# Editing a minibinder against an Aminobacter AraC-like protein

The target was an AraC-like DNA-binding protein from an unclassified Aminobacter, possibly a single domain of it.

Target sequence: MVMLRIAGGEELVPSGSGAKSGILQRFRQLVEMNFRSHWPVARYAEALGVSADRLHSICTSEIGKSPKALISERLAHEAALRLERSSLTIEQLGHALGFHDPAHFSSFFKQMIGVPPGRYRKIAASLQQEGRNAPTPGFADWP

Starting binder: MSRRERRARRRLRRLVRRMLRRLSPRERRLYRRARRRVSTFREEVALYRAFYSKILRRKLPPGERRLFERVMREAARA

Structure prediction before any mutation:
Amino acid sequence: MVMLRIAGGEELVPSGSGAKSGILQRFRQLVEMNFRSHWPVARYAEALGVSADRLHSICTSEIGKSPKALISERLAHEAALRLERSSLTIEQLGHALGFHDPAHFSSFFKQMIGVPPGRYRKIAASLQQEGRNAPTPGFADWP
Amino acid sequence: MSRRERRARRRLRRLVRRMLRRLSPRERRLYRRARRRVSTFREEVALYRAFYSKILRRKLPPGERRLFERVMREAARA
Repeated sequence: MVMLRIAGGEELVPSGSGAKSGILQRFRQLVEMNFRSHWPVARYAEALGVSADRLHSICTSEIGKSPKALISERLAHEAALRLERSSLTIEQLGHALGFHDPAHFSSFFKQMIGVPPGRYRKIAASLQQEGRNAPTPGFADWP
Repeated sequence: MSRRERRARRRLRRLVRRMLRRLSPRERRLYRRARRRVSTFREEVALYRAFYSKILRRKLPPGERRLFERVMREAARA
């Protein structure tokens, strides 16, 4: 996913030396540190020393997405991963991701992913064989 | 649904079929079983997201990962 590339920001991006490239790099870092805190775009822009309009222009010209879309995608991506990988209740998961209201979390998740979080978890679980979290050797499926 | 939506869905499904060739027979059976349990296109996309995350991603080179993610995003918007 696009959020995976942002979230997994361990990729060495040879920085183009332009101001846009530096702002994007720092934006990605700030999002990774703060997406659970639900910062508005303006707060990211302030931390970067640019206007919100400038940040929006940079994100759309360089990535083709608004900064709000990028932040929302990071948050939805994390939610999807936790639904796949943990037994947290939907309420607990929403709280862990900074939602104060489970209904708001569920609506957000459905808007971003296309299905309710409970249904997503059920779909993801259908891809699980016995003991996915057990010490089953992953390479044993090779070929 | 619109012509654009139909094209995006076909592209996604065709790409998924191509990527299935990278799976072990066991993984293919798992996918087929899960695929039968979803009924709407939105559920189908959610399945592809989960399938990509849990199984397929680590079997793809970076260029194919970016392609899959792009095609899935386009189909999800439709």

All structures and effects described here are computer predictions, untested in the laboratory.

## R18E/L30R

The first candidate edited binder R18, which sat in helix 1 without a lasting target contact, and L30 in helix 2, which rested against target L127 and Q129. The pair was predicted to be harmful, so the starting design remained the current lead. R30 hydrogen-bonded to the target's L127 backbone, E18 found no partner, and binder R77 came near target K65. Repulsion between those positive charges may have contributed.

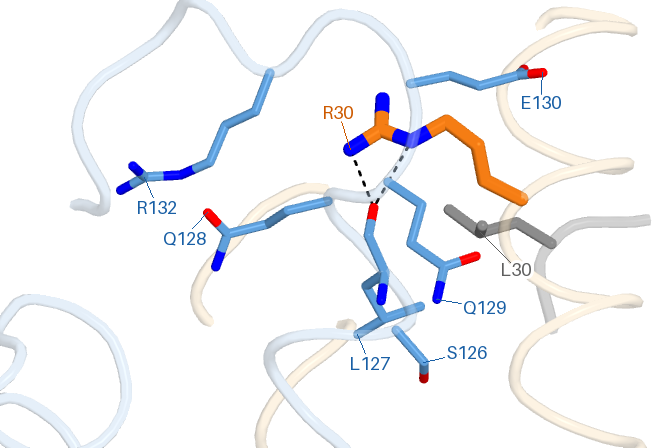
L30R near target L127 and Q129, with the old side chain gray, the new one orange and target residues blue. Here and below, any dashes link polar atoms that lie close in one sampled model; the text goes by what most predictions agree on, which may be fewer bonds.

## S24M/R49Y

Binder S24 lay in a loop, free of the target, while R49 in helix 3 leaned on target I113 and Y120. This candidate was predicted to be very harmful. M24 stayed free, and Y49 hydrogen-bonded to target H77 and touched A80 and Y120. The binder shifted, however, and its A46 lost target Y120, suggesting that the new contacts disturbed the existing fit.

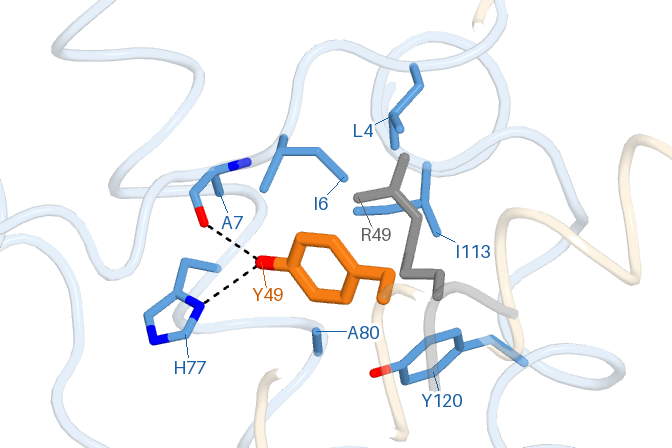
R49Y among target H77, A80, I113 and Y120.

## L30F/A46I

Binder L30 touched target L127 and Q129, and A46 in helix 3 nestled against target V115 and Y120. Enlarging both was predicted to do great harm. No reliable binding arrangement emerged, perhaps because a ring or a branched side chain crowded these closely fitted surfaces.

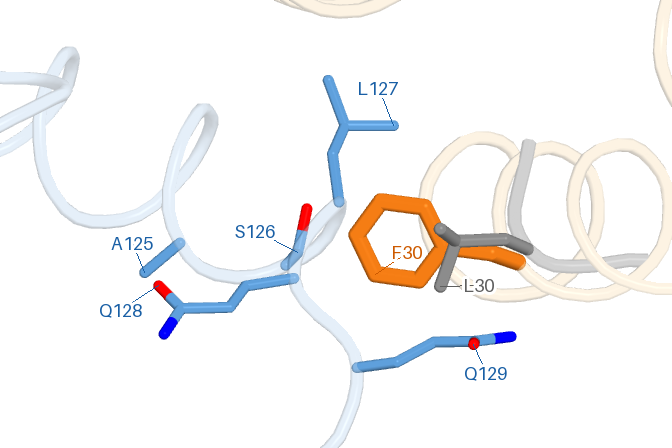
L30F overlaid on the lead's pose, near target L127 and Q129.

## A50I/S53I

In binder helix 3, A50 met target Y120 and A124, and S53 hydrogen-bonded to target E84. The two isoleucines were predicted to be highly harmful, and the model could not place the binder with confidence. Isoleucine needs more room than alanine and lacks serine's hydroxyl, so either edit could have been responsible.

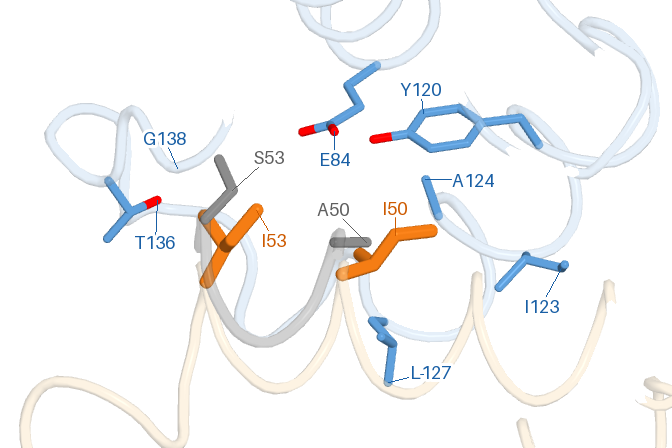
A50I/S53I near target E84, Y120 and A124.

## L47A/R66L

Binder L47 in helix 3 lay against target I123 and L127, whereas R66 in helix 4 had no regular partner. The predicted effect was severely harmful, leaving the complex uncertain. Shortening the leucine plausibly removed hydrophobic cover from those target residues, though R66L may also have mattered.

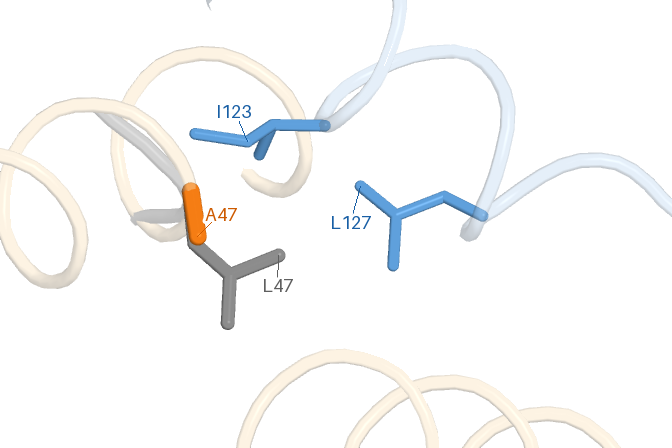
L47A overlaid on the lead's pose, beside target I123 and L127.

## A34F/R73V

Binder A34 in helix 2 sat against target S126 and L127, and R73 in helix 4 touched the similarly charged target K65. Together the edits were predicted to be very harmful. No dependable pose was found, and any relief of repulsion may have been outweighed by forcing a ring into alanine's space.

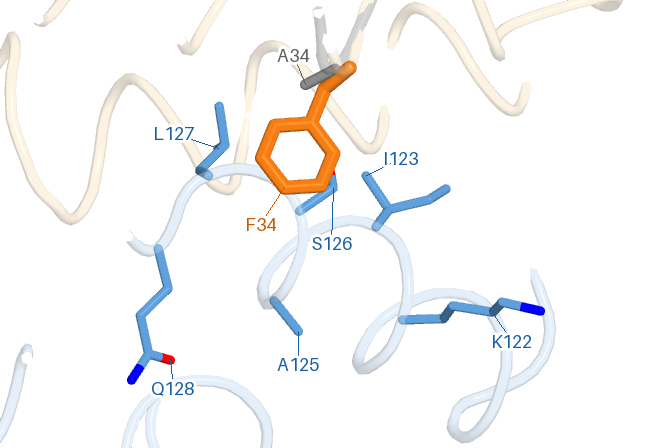
A34F overlaid on the lead's pose, near target S126 and L127.

## Y52L/R66Y

Neither binder Y52 in helix 3 nor R66 in helix 4 consistently touched the target. Large harm was predicted for this pair, with the binder's placement unresolved. The contacts did not explain it, although an effect on the binder's own fold was possible.

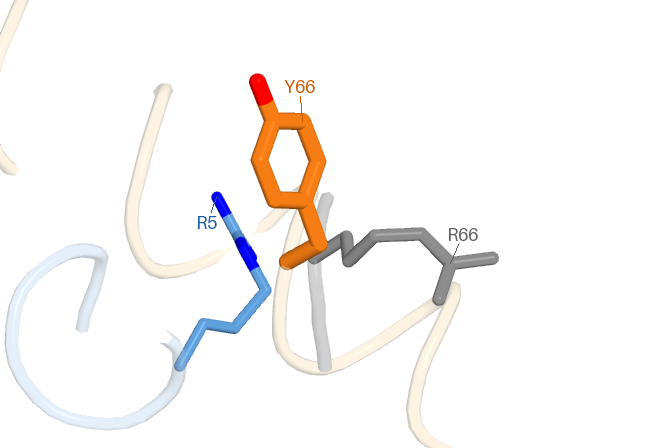
R66Y overlaid on the lead's pose, with target R5.

## S24R/K54N

Binder S24 had no target partner, and K54 in helix 3 rested on target L127. The candidate was predicted to be strongly harmful and yielded no trustworthy complex. Short, polar asparagine may have been a poor substitute for lysine's long hydrocarbon stem.

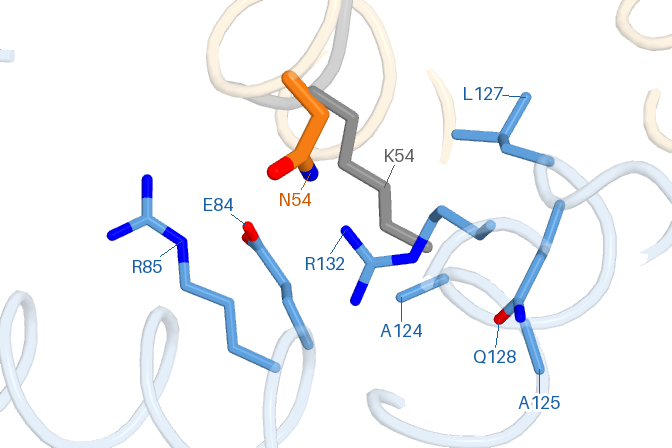
K54N overlaid on the lead's pose, near target E84, A124 and L127.

## V38A/E43R

Binder V38, in a loop, and E43, in helix 3, both touched target I123, and E43 also formed a salt bridge with target R119. These edits were predicted to be very harmful, and no pose was convincing. The charge reversal probably turned attraction into repulsion, while alanine offered less surface to I123.

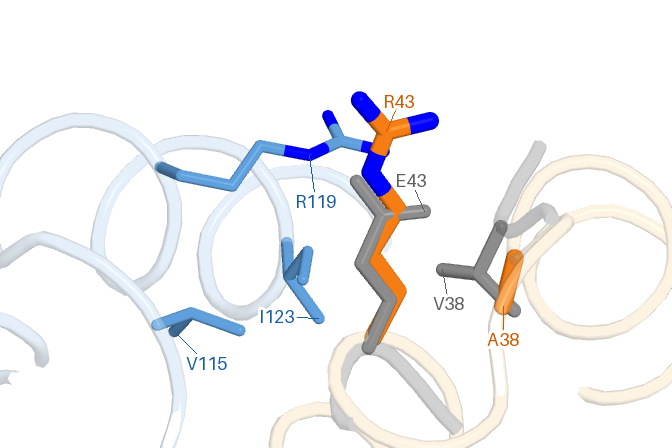
V38A/E43R overlaid on the lead's pose, near target R119 and I123.

## R26M/F51A

Binder R26 in helix 2 only grazed target Q129, while F51 in helix 3 pressed on target L127. The model predicted a severely harmful result and could not settle on a complex. Removing the ring may have left a gap beside L127, though the edits were not tried separately.

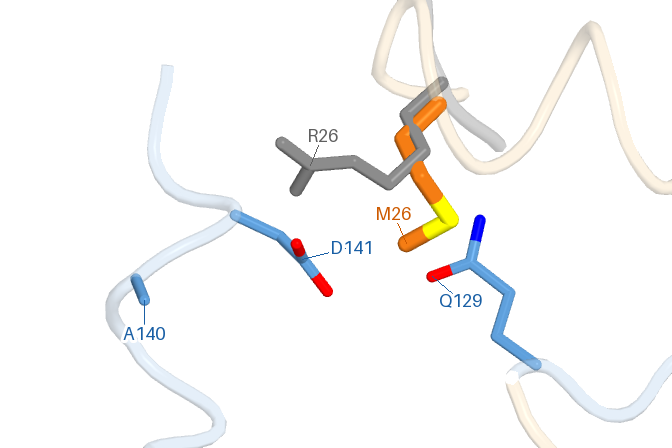
R26M overlaid on the lead's pose, near target Q129.

## E43S/M72V

Binder E43 paired with target R119 and touched I123, while M72 in helix 4 made no lasting target contact. This combination was predicted to be highly harmful, with no credible docking arrangement. Serine cannot form a salt bridge, so losing the negative charge might have been costly even without reversing it.

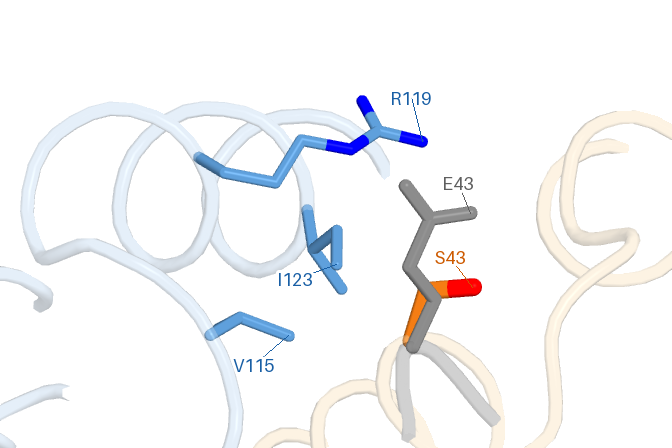
E43S overlaid on the lead's pose, near target R119 and I123.

## K54Y/R57E

In binder helix 3, K54 contacted target L127, and R57 had no regular partner. The outcome was predicted to be very harmful. The binder adopted another pose, with Y54 against target R119, K122 and I123 and E57 unengaged. The ring may have fitted poorly at the original site.

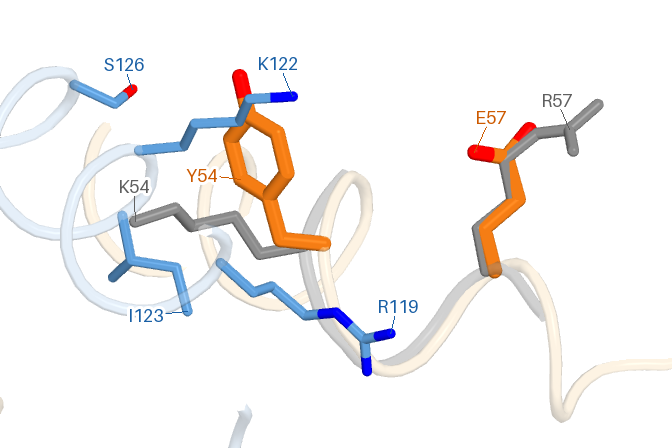
K54Y/R57E near target R119, K122 and I123, with the old binder overlaid on the candidate's pose.

## L30F/K54T

Binder L30 and K54 both touched target L127, with L30 also reaching Q129. Replacing them was predicted to be greatly harmful. In a different pose, F30 lay on a target patch including I113, V115, Y120 and I123, while residue 54 made a backbone hydrogen bond with target R119 and touched K122 and I123. These contacts apparently could not make up for the original arrangement around L127.

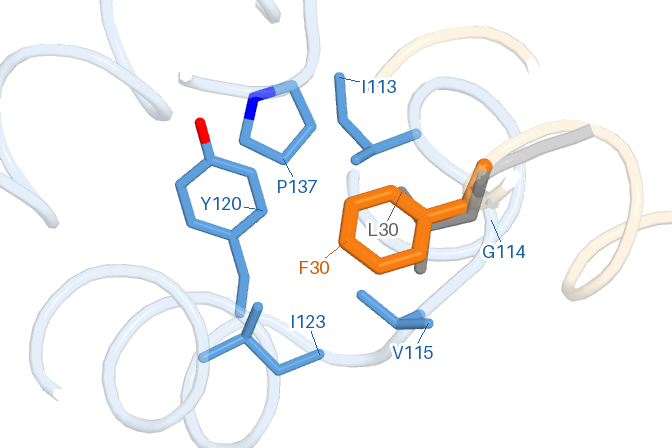
L30F near target I113, V115, Y120 and I123, with the old binder overlaid on the candidate's pose.

## S24P/L47G

Binder S24 was an unengaged loop residue, and L47 covered target I123 and L127. The prediction was strongly harmful, and the binder's position became uncertain. Glycine, like alanine earlier, probably left that hydrophobic surface uncovered. It also tends to weaken helices, and proline may have constrained the loop.

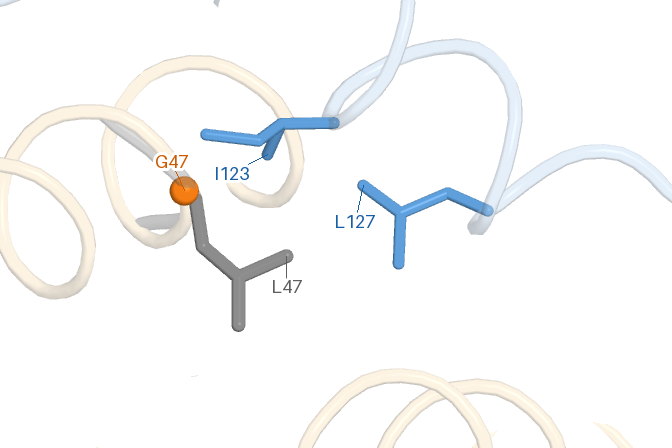
L47G overlaid on the lead's pose, beside target I123 and L127.

## L30R/K54M

Binder L30 lay on target L127 and Q129, and K54 on L127 alone. This candidate was predicted to be helpful and became the current lead, carrying both edits forward. R30 hydrogen-bonded to the target's L127 backbone and touched Q129, while M54 spread across target E84, A124, L127 and Q128.

Methionine is long, flexible and nonpolar, which may have suited this site better than asparagine, tyrosine or threonine. L30R had been predicted to be harmful alongside R18E, but with different partner edits each time, its own contribution remained unknown.

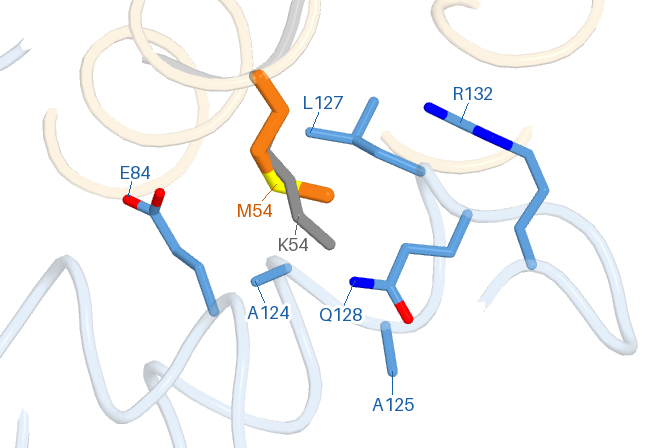
K54M among target E84, A124, L127 and Q128.

## A34G/M54Q

In the current lead, binder A34 met target S126 and L127, and M54 contacted E84, A124, L127 and Q128. The edits were predicted to be harmful and were dropped. G34 only brushed its former partners, and Q54 traded methionine's packing for a hydrogen bond to the target's A124 backbone. Binder R37 gained target S126, but binder A50 lost target Y120. The added polar bond seemingly did not repay the lost packing.

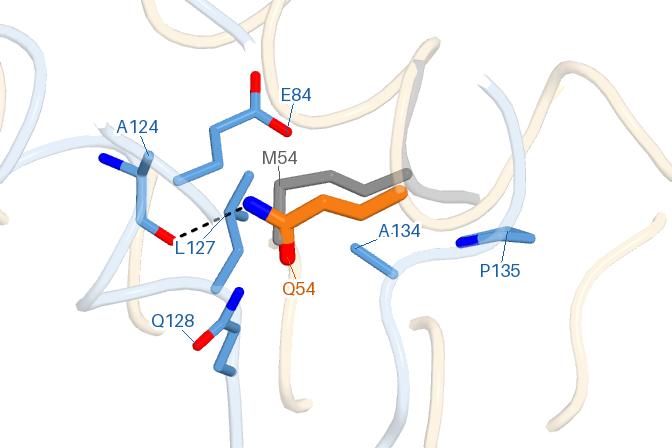
M54Q near target E84, A124, L127 and Q128.

## L20F/R26E

Binder L20 in helix 1 had no target partner, while R26 now touched and hydrogen-bonded to target Q129. The pair was predicted to be helpful, and both edits joined the current lead. F20 stayed off the target, and E26 only skimmed Q129 and E130. Nearby, binder R30 gained contact with target Q128, and binder R33 hydrogen-bonded to the backbone of target S126 and Q128.

The benefit therefore looked indirect. Glutamate may have eased the crowding of positive charges on helix 2, or phenylalanine may have adjusted the binder's internal packing.

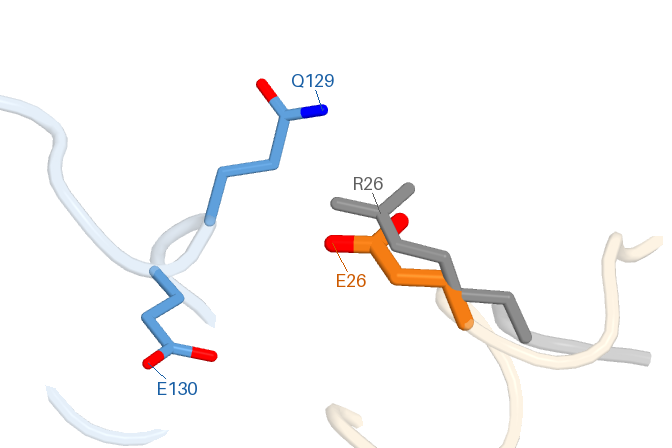
R26E near target Q129 and E130.

## R33E/R49H

Binder R33 in helix 2 held the backbone of target S126 and Q128, and R49 rested on target I113 and Y120. Changing both was predicted to be very harmful. The pose moved, E33 lost its hold, H49 scarcely reached Y120, and binder E69 met target M1. Glutamate cannot donate hydrogen bonds to backbone carbonyls as arginine does, and histidine may have lacked arginine's reach.

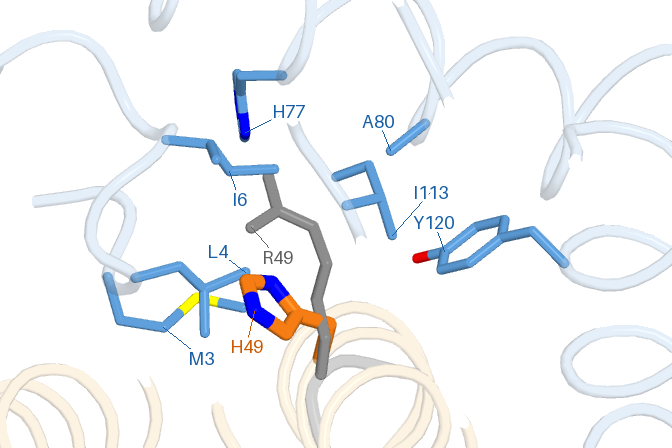
R49H near target I113 and Y120.

## E43W/R49M

Binder E43 formed its salt bridge with target R119, and R49 lay against target I113 and Y120. Severe harm was predicted, and no reliable complex formed in the model. Tryptophan removed the negative charge, as arginine and serine had, which was a plausible cause. The effect of R49M could not be separated from it.

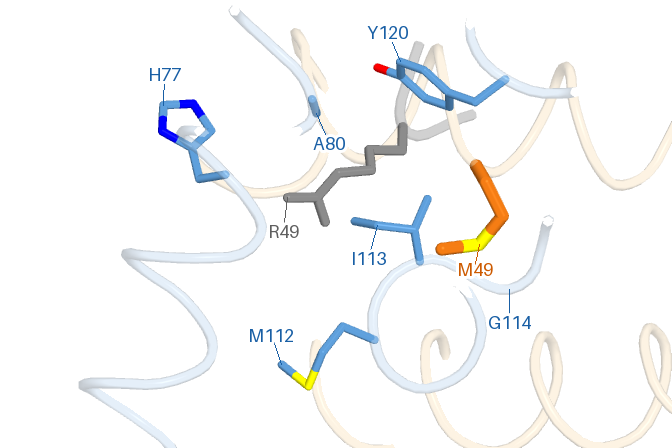
R49M near target I113 and Y120.

## The resulting design

The best design carried L20F/R26E/L30R/K54M. It was predicted to be a large improvement on the start, with a confidently modelled interface.

Final binder: MSRRERRARRRLRRLVRRMFRRLSPEERRRYRRARRRVSTFREEVALYRAFYSMILRRKLPPGERRLFERVMREAARA

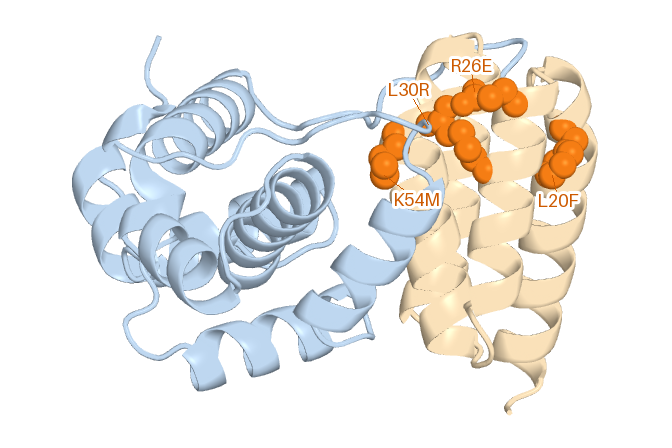
The final complex, with the target pale blue, the binder pale orange and side chains differing from the start as orange spheres.

## What this target wants from a binder

The predictions favored nonpolar cover over target Y120, I123, A124 and L127, supplied mainly by binder helix 3. That meant large hydrophobic side chains at binder 47 and 51, valine at 38, and flexible methionine at 54. Alanine suited the close approaches at binder 34, 46 and 50.

Around this patch, the models favored binder E43 opposite target R119, S53 bonding to target E84, and R49 lying along target I113 and Y120. On helix 2, arginines at 30 and 33 held the target backbone from S126 to Q128, and R37 bonded to target R119 and S126. Binder F20 and E26 were favored as a pair, despite little direct contact.

The predictions argued against removing the charge at binder 43, shrinking 47 or 51, adding bulk at 34, 46 or 50, and using glycine at 34. They also disfavored phenylalanine at 30, glutamate at 33, the replacements tried at 49, and asparagine, threonine, glutamine or tyrosine at 54. Because every candidate combined two edits, these preferences for individual positions remain inferences.